The target is ribonuclease P/MRP protein subunit POP5, from Polyphaga.

Target sequence: MVRYKNRYIVLEVNSNTSSNSIDYTPLKLTDSALNHSLHVKMQQLHGDFGIAAIRAGLYVKYINELTKVAVIKCRHGPHTLITSVIPFITHIESHNVSCNILYVGATLRKCFSFIKLHQERKCDEFCAHIDSEEAKQLRAVLLNFEKLLNVVVN

Starting minibinder: GRSEKYEARKQEILSAAFNIAQEYDDDDEDAALAALERWRRENGGDDDDEIFRKAEKFIKFLFQ

Backbone model:
């Protein structure tokens, strides 16, 4: 008796600030916005086959509104369709974006180990240019997993 | 509404829970929860009960 195995895709959304954007509002990365963009691109690149393949088991498990890092749960196998479309997402709602896959893992534990390391590296890069008290406050905000994991509360 | 002291304590306990979870294999959720309970006895107080409940949920989330 074989159960489905899952895969978790860690991605980062970057706003294209070098383009001619007429939308002055900041990108608000939400479950529905990300899901919509995924499905639109899945339909465009893989048609009804792709949509059917990901219909069950696709969930957004984590979104950090400050860092724009998200984690998507999907079934092992169909996850390759999702990883194939993510680099081609150019818009989330009205914003021009680029989406980068940072890590693909078998458990959330491994994904958050990666995210912690990723955020520490980014914090080190920023903190090289600010004073130690600002750096301490920035690290506390960017590395506070409880504050950023609303899904855990339920 | 919550104080900076409360948020700092919550960050401390959730960071400990995260570190505890990393010490165990993918199928050892119960062992990780037991380790959190041991850490709670050594490092927690009665005022931390809500935070430790969140820490337990956080470990369970990580083992999905």
């Amino acid at each position: 008796m074989v159960r489905y195995k899952n895969r978790y895709i860690v991605l980062e959304v970057n706003s294209n600030t070098s383009s001619n954007s007429i939308d002055y509002t900041p990108l608000k990365l939400t479950d529905s916005a990300l899901n919509h963009s995924l499905h639109v691109k899945m339909q465009q690149l893989h048609g009804d086959f792709g949509i059917a393949a990901i219909r069950a088991g696709l969930y957004v498990k984590y979104i950090n509104e400050l860092t724009k890092v998200a984690v998507i749960k999907c079934r092992h196998g169909p996850h390759t369709l999702i990883t194939s479309v993510i680099p081609f997402i150019t818009h989330i709602e009205s914003h021009n974006v680029s989406c980068n896959i940072l890590y693909v893992g078998a458990t959330l534990r491994k994904c958050f180990s990666f995210i912690k390391l990723h955020q520490e590296r980014k914090c080190d890069e920023f903190c090289a240019h600010i004073d130690s008290e600002e750096a301490k406050q920035l690290r506390a905000v960017l590395l506070n997993f409880e504050k950023l994991l609303n899904v855990v509360v339920n | 509404g919550r104080s900076e002291k409360y948020e700092a304590r919550k960050q401390e306990i959730l960071s400990a829970a995260f570190n505890i979870a990393q010490e165990y294999d993918d199928d050892d959720e119960d062992a990780a929860l037991a380790a959190l309970e041991r850490w709670r006895r050594e490092n927690g107080g009665d005022d931390d009960d809500e935070i430790f409940r969140k820490a337990e949920k956080f470990i369970k989330f990580l083992f999905q």

All structures and binding effects described here are predicted by computation, and none is measured in a lab.

The first variant combines F18L, D26P and L62E. The binder's Phe18 rests on the target's Phe112, Ser113 and Lys116, Asp26 forms salt bridges with target Arg109 and Lys110, and Leu62 lies against Arg109 and Phe112. The variant comes out far behind in the prediction, with no reliable binding mode. Putting a charge against Phe112 and removing the salt bridges are both plausible causes.

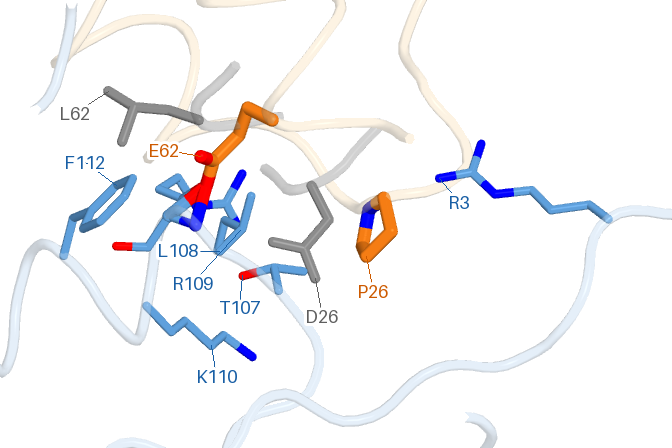
L62E and D26P near target Arg109, Lys110 and Phe112, with old side chains in gray, new ones in orange and target residues in blue. Dashes in these pictures mark polar contacts in a single prediction; the text goes by what most predictions agree on, which may be fewer bonds.

Next come E7H, Y24F and A31G. Binder Glu7 sits near the similarly charged target Glu146, Tyr24 has a backbone hydrogen bond to target Arg109, and Ala31 makes no lasting contact. The result is a predicted gain, and this variant becomes the working design. His7 hydrogen-bonds to Glu146, Phe24 keeps the backbone bond, and binder Gln11 now bonds to the backbone of target Phe145 and Glu146. Relief of charge repulsion is the likeliest explanation, though E7H is not tested alone.

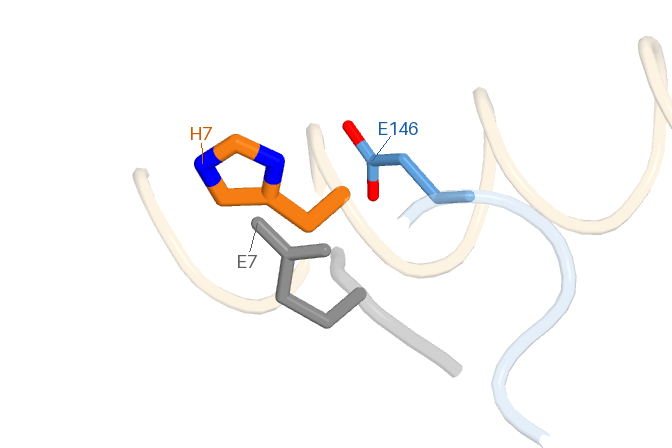
E7H beside target Glu146.

A21Q, K54S and L62W alter Ala21, which grazes target Arg109, Lys54, which grazes target Val153 and Asn154, and Leu62, which meets Arg109 and Phe112. This combination is predicted to bind much more weakly, and its placement is uncertain. There may be too little room around Arg109 for the larger side chains.

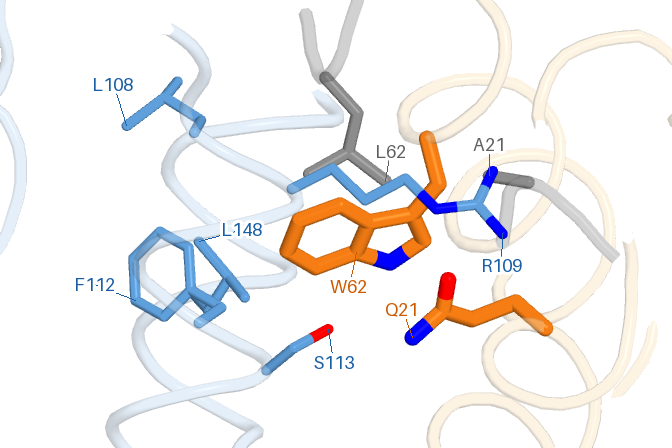
L62W and A21Q near target Leu108, Arg109 and Phe112.

With K10N, A21Y and Q22S, the binder changes Lys10, salt-bridged to target Glu146, and two neighbors of target Arg109. The predicted loss is large, and no dependable complex emerges. Tyrosine may be too bulky for the space alanine occupies.

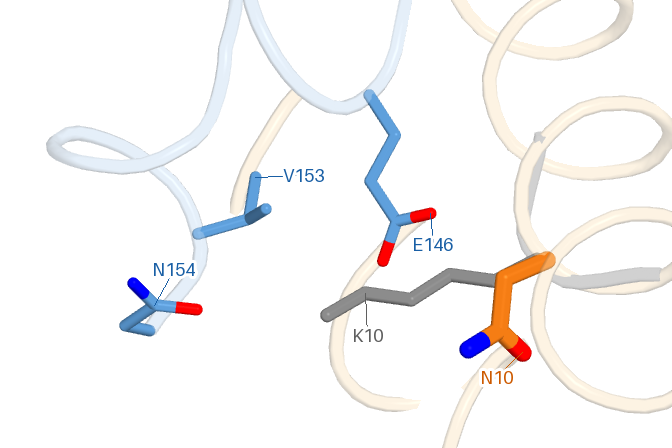
K10N, overlaid on the earlier design's pose, with target Glu146, Val153 and Asn154.

K10L, L14G and A55G replace that same lysine, a leucine lying on target Leu149 and Val153, and an alanine with no steady contact. The variant is inferior by the score. Leu10 reaches target Glu146 and Leu149, but Gly14 only skims the surface. Glycine probably costs both hydrophobic contact and helix stability.

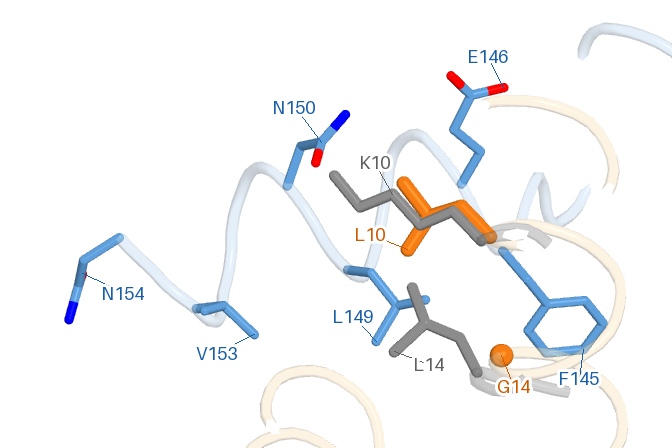
K10L and L14G near target Glu146, Leu149 and Val153.

Another variant carries A21D, K54I and F58D. Ala21 and Lys54 touch the target lightly, while Phe58 covers target Leu149 and Val153. These substitutions are expected to hurt badly, leaving no credible bound arrangement. Aspartate is likely a poor match for that nonpolar patch.

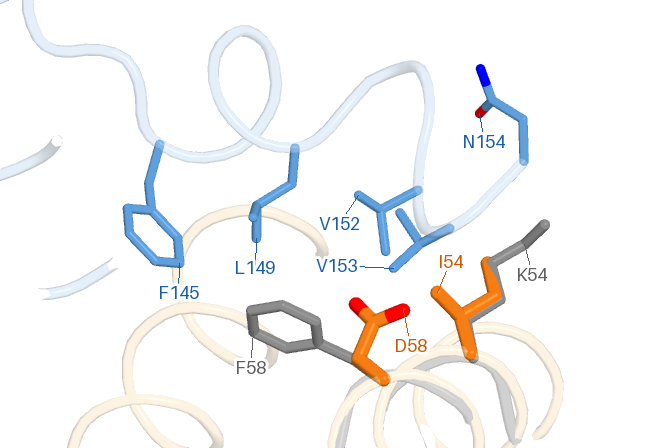
F58D and K54I, overlaid on the earlier design's pose, near target Leu149, Val153 and Asn154.

F24R, K54Q and F61S involve Phe24, with its backbone bond to target Arg109, the peripheral Lys54, and Phe61, nestled among target Leu108, Phe112 and Val152. The prediction puts this variant behind. Arg24 keeps the backbone bond, but Ser61 makes only faint contact, and the binder shifts so that His7 loses target Glu146. The Phe61 ring may help hold the whole binder in position.

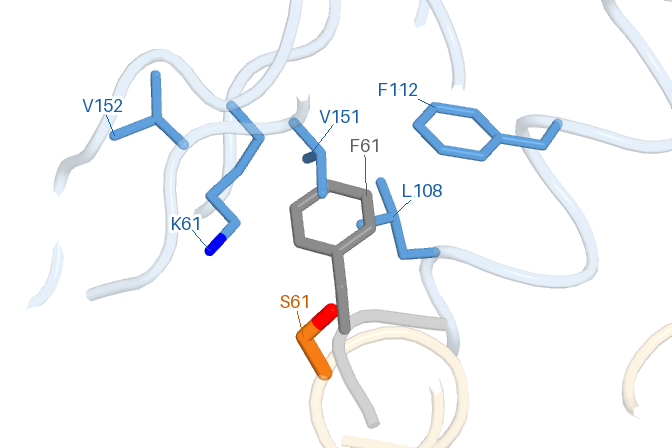
F61S among target Leu108, Phe112 and Val152.

In F18Y, A21L and D26M, the residues replaced are Phe18, against target Phe112, Ser113, Lys116 and Phe145, Ala21 beside target Arg109, and Asp26, salt-bridged to that arginine. Predicted binding is far weaker, with no trustworthy pose. Crowding, the missing negative charge or both could be responsible.

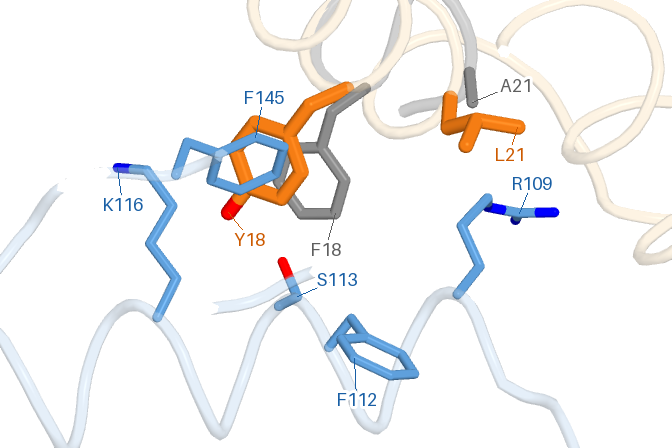
F18Y and A21L, overlaid on the earlier design's pose, near target Arg109, Phe112 and Phe145.

Q22Y, F61D and F63I change two residues leaning on target Arg109, along with Phe61 in its hydrophobic site. The variant is far inferior by the score and cannot be placed reliably. Burying aspartate among target Leu108, Phe112 and Val152 would probably be costly.

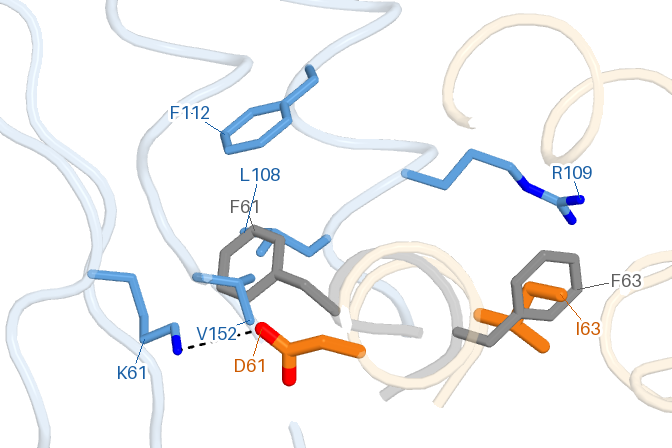
F61D and F63I near target Leu108, Arg109, Phe112 and Val152.

F58I, F61M and F63W exchange the third helix's phenylalanines, whose respective target partners include Leu149, Phe112 and Arg109. A large predicted loss follows, and the binding mode is unresolved. All the replacements are hydrophobic, which suggests that shape matters too.

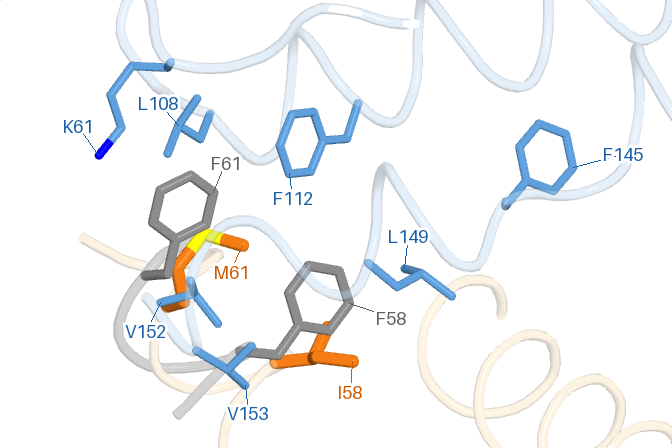
F61M and F58I near target Leu108, Phe112, Leu149 and Val153.

A21L, Q22R and Q64K affect two neighbors of target Arg109 and the binder's terminal glutamine, which hydrogen-bonds to target Lys61. The variant falls far behind in the prediction, without a convincing complex. New positive charges near Arg109 and Lys61 may be repelled, and leucine again enlarges position 21.

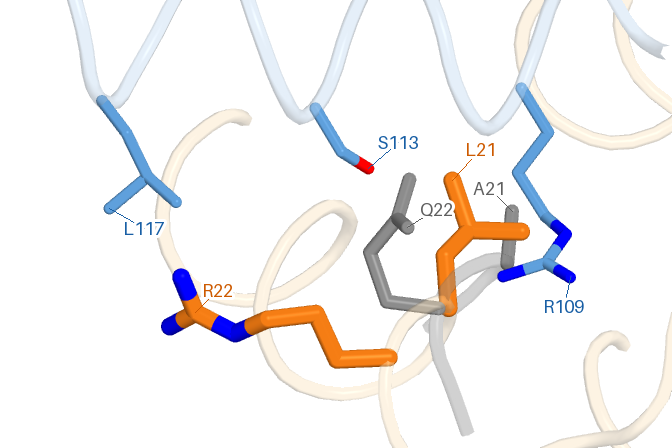
Q22R and A21L near target Arg109, Ser113 and Leu117.

K10L appears again, now with I20A and K60R. Lys10 pairs with target Glu146, while Ile20 and Lys60 have no steady target contact. This variant is predicted to bind more tightly and becomes the working design. Leu10 lies against Glu146, and Ala20 and Arg60 stay off the target. Elsewhere, binder Lys54, Lys57 and Leu62 gain contacts with target Asn154, Val153 and Leu108 respectively, while binder Leu14 and Phe58 lose Val153. The salt bridge seems dispensable, but no single substitution can take the credit.

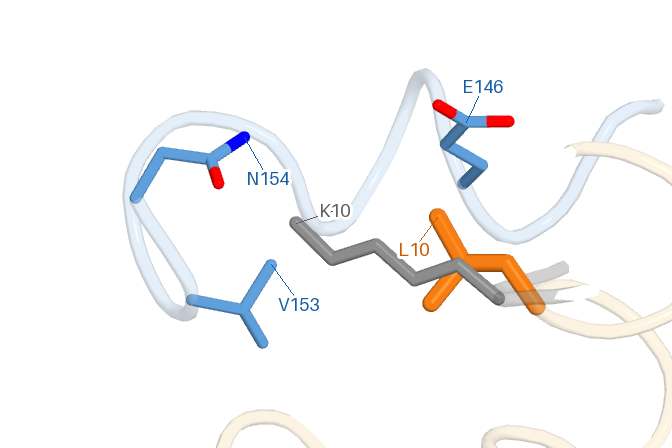
K10L with target Glu146, Val153 and Asn154.

Q11M, S15Q and F58L replace Gln11, which bonds to the backbone of target Phe145 and Glu146, Ser15, which brushes Phe145, and Phe58, on target Leu149. Together they are expected to hurt considerably. Met11 touches target Asn144, Gln15 makes only light contact, and Leu58 moves to target Leu148. A likely cause is that methionine cannot reproduce glutamine's hydrogen bonds.

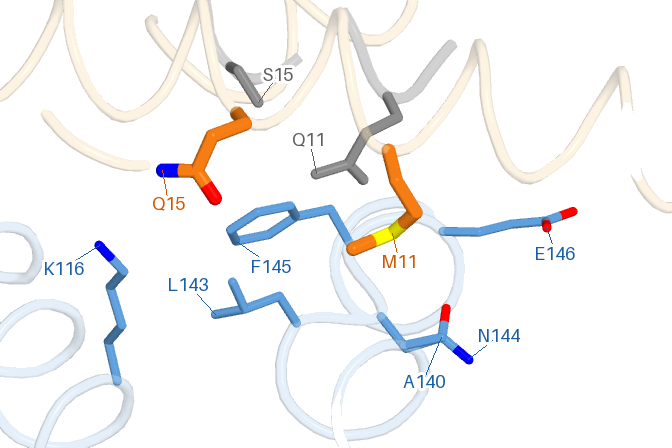
Q11M and S15Q near target Asn144, Phe145 and Glu146.

The next set is L10K, D27Y and F58Y. Leu10 and Phe58 contact target Glu146 and Leu149 respectively, and Asp27 just reaches target Arg3. The prediction is about level, so the working design stays. Tyr58 spreads over target Leu148, Leu149, Val151 and Val152 and bonds to the Leu148 backbone, Lys10 bonds to target Asn150, and Tyr27 has no steady partner. These gains may be offset by binder Gln11 losing target Phe145.

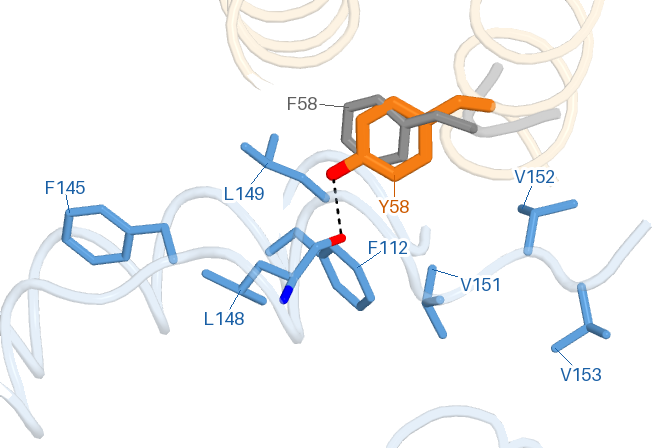
F58Y among target Leu148, Leu149, Val151 and Val152.

S15Q and F58L, at the residues facing target Phe145 and Leu149, are then combined with K54R, at a lysine that touches target Val153 and bonds to Asn154. Predicted binding is essentially unchanged, and the variant is not carried forward. Gln15 rests on Phe145, Arg54 keeps the Asn154 bond, and Leu58 holds Leu149. Since S15Q and F58L are tolerated here, suspicion for the earlier loss falls on Q11M.

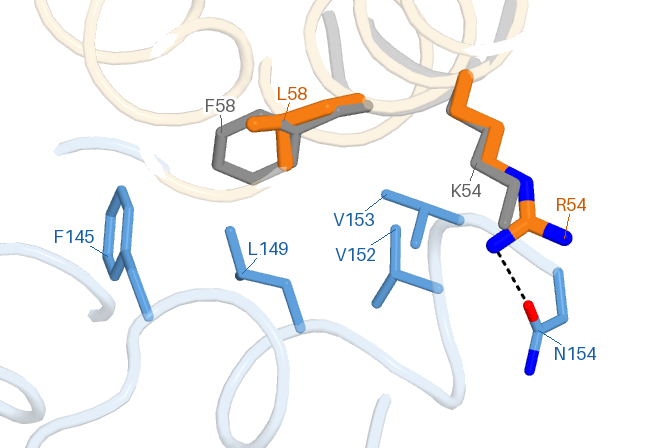
F58L and K54R near target Leu149, Val153 and Asn154.

L14Q, D27W and F58Q change two hydrophobic residues that share target Leu149, plus the aspartate near target Arg3. The score rates this variant far inferior, and its position on the target is uncertain. Polar glutamines probably suit the Leu149 patch poorly.

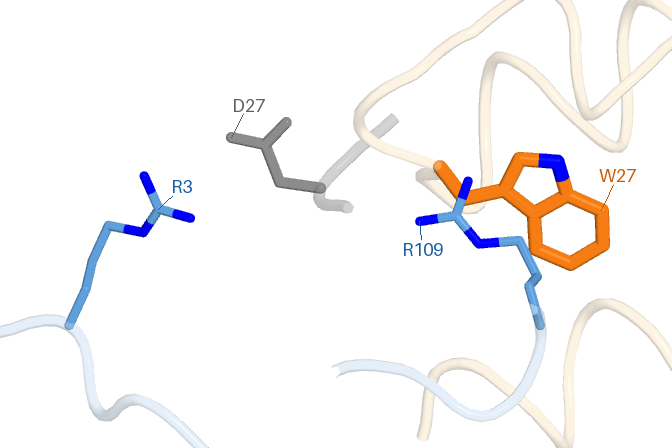
D27W, overlaid on the earlier design's pose, near target Arg3 and Arg109.

L10F, F18M and F24W act on Leu10 at target Glu146, Phe18 at target Phe112, Ser113 and Phe145, and Phe24 at target Arg109. The outcome is a large predicted loss. Phe10 broadens its contacts, but Met18 lies on target Ser113 and Lys116 without engaging either phenylalanine, and Trp24 lacks the backbone bond. The lost aromatic packing and hydrogen bond may outweigh what Phe10 adds.

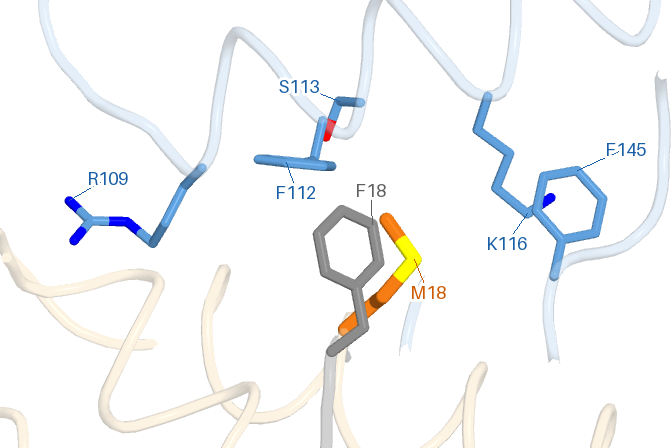
F18M near target Phe112, Ser113, Lys116 and Phe145.

H7E, Q11M and N19D replace His7 and Gln11, both hydrogen-bonded around target Glu146, and Asn19, which has no steady contact. The variant is predicted to bind far more weakly. Glu7 again faces a like charge, Met11 touches target Phe145 without the backbone bonds, and Asp19 grazes target Lys116. This fits the idea that polar pairing at positions 7 and 11 matters.

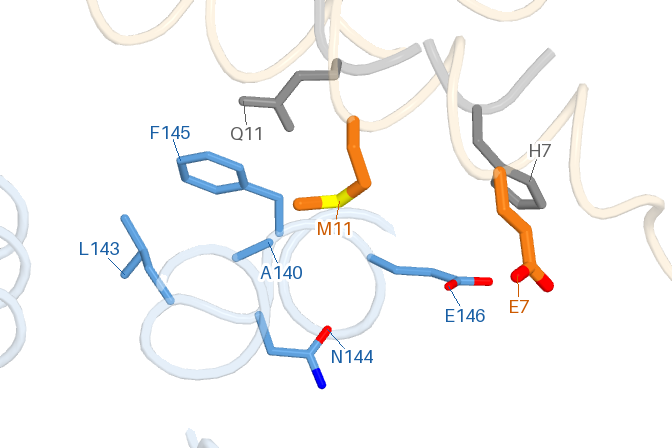
Q11M and H7E near target Asn144, Phe145 and Glu146.

F24M, F58K and Q64I alter Phe24 at target Arg109, Phe58 on target Leu149, and Gln64, which bonds to target Lys61 and has backbone hydrogen bonds with target Tyr8 and Lys73. The variant comes out far behind in the prediction, with no well-defined complex. A charge on the hydrophobic patch and the loss of glutamine's amide could both contribute.

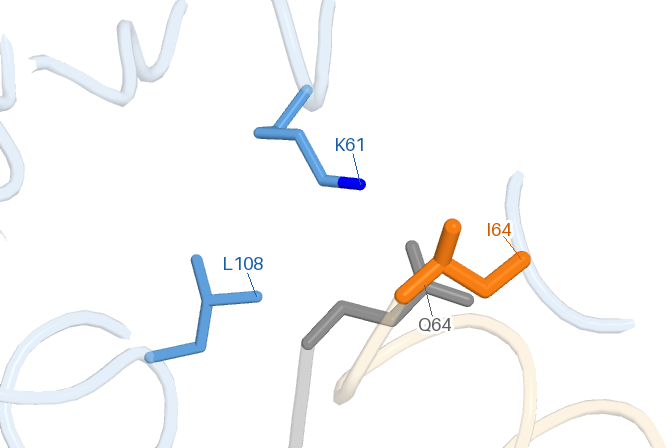
Q64I, overlaid on the earlier design's pose, near target Lys61 and Leu108.

The best design overall carries E7H, K10L, I20A, Y24F, A31G and K60R. It is predicted to bind much more tightly than the start, and its interface is modelled with confidence.

Final sequence: GRSEKYHARLQEILSAAFNAAQEFDDDDEDGALAALERWRRENGGDDDDEIFRKAEKFIRFLFQ

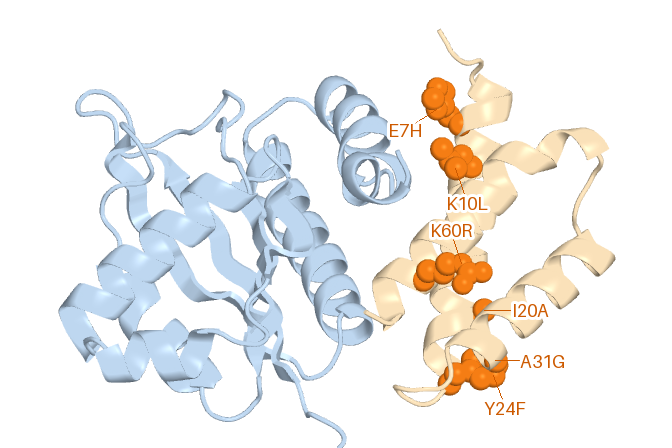
The final complex, with the target in pale blue, the binder in pale orange and side chains that differ from the start as orange spheres.

Against POP5, the predictions favor a hydrophobic center in which binder Leu14, Phe18, Phe58, Phe61 and Leu62 cover target Leu108, Phe112, Phe145, Leu149 and Val152. Phenylalanine looks preferable at 18 and 61, while 58 can accept tyrosine or leucine in some combinations. Around that center they favor matched polar partners: histidine at 7 for target Glu146, glutamine at 11 for the neighboring backbone, aspartate at 26 for target Arg109, lysine or arginine at 54 for target Asn154, and glutamine at 64 for target Lys61. Leucine serves at binder position 10, and Phe24 and Phe63 help surround Arg109.

Because the substitutions come in groups, each of these preferences is an inference. With that caution, the predictions argue against enlarging binder Ala21, putting charged or strongly polar side chains or glycine in the hydrophobic center, removing the hydrogen bonds of Gln11, and placing like charges next to target Glu146 or Arg109.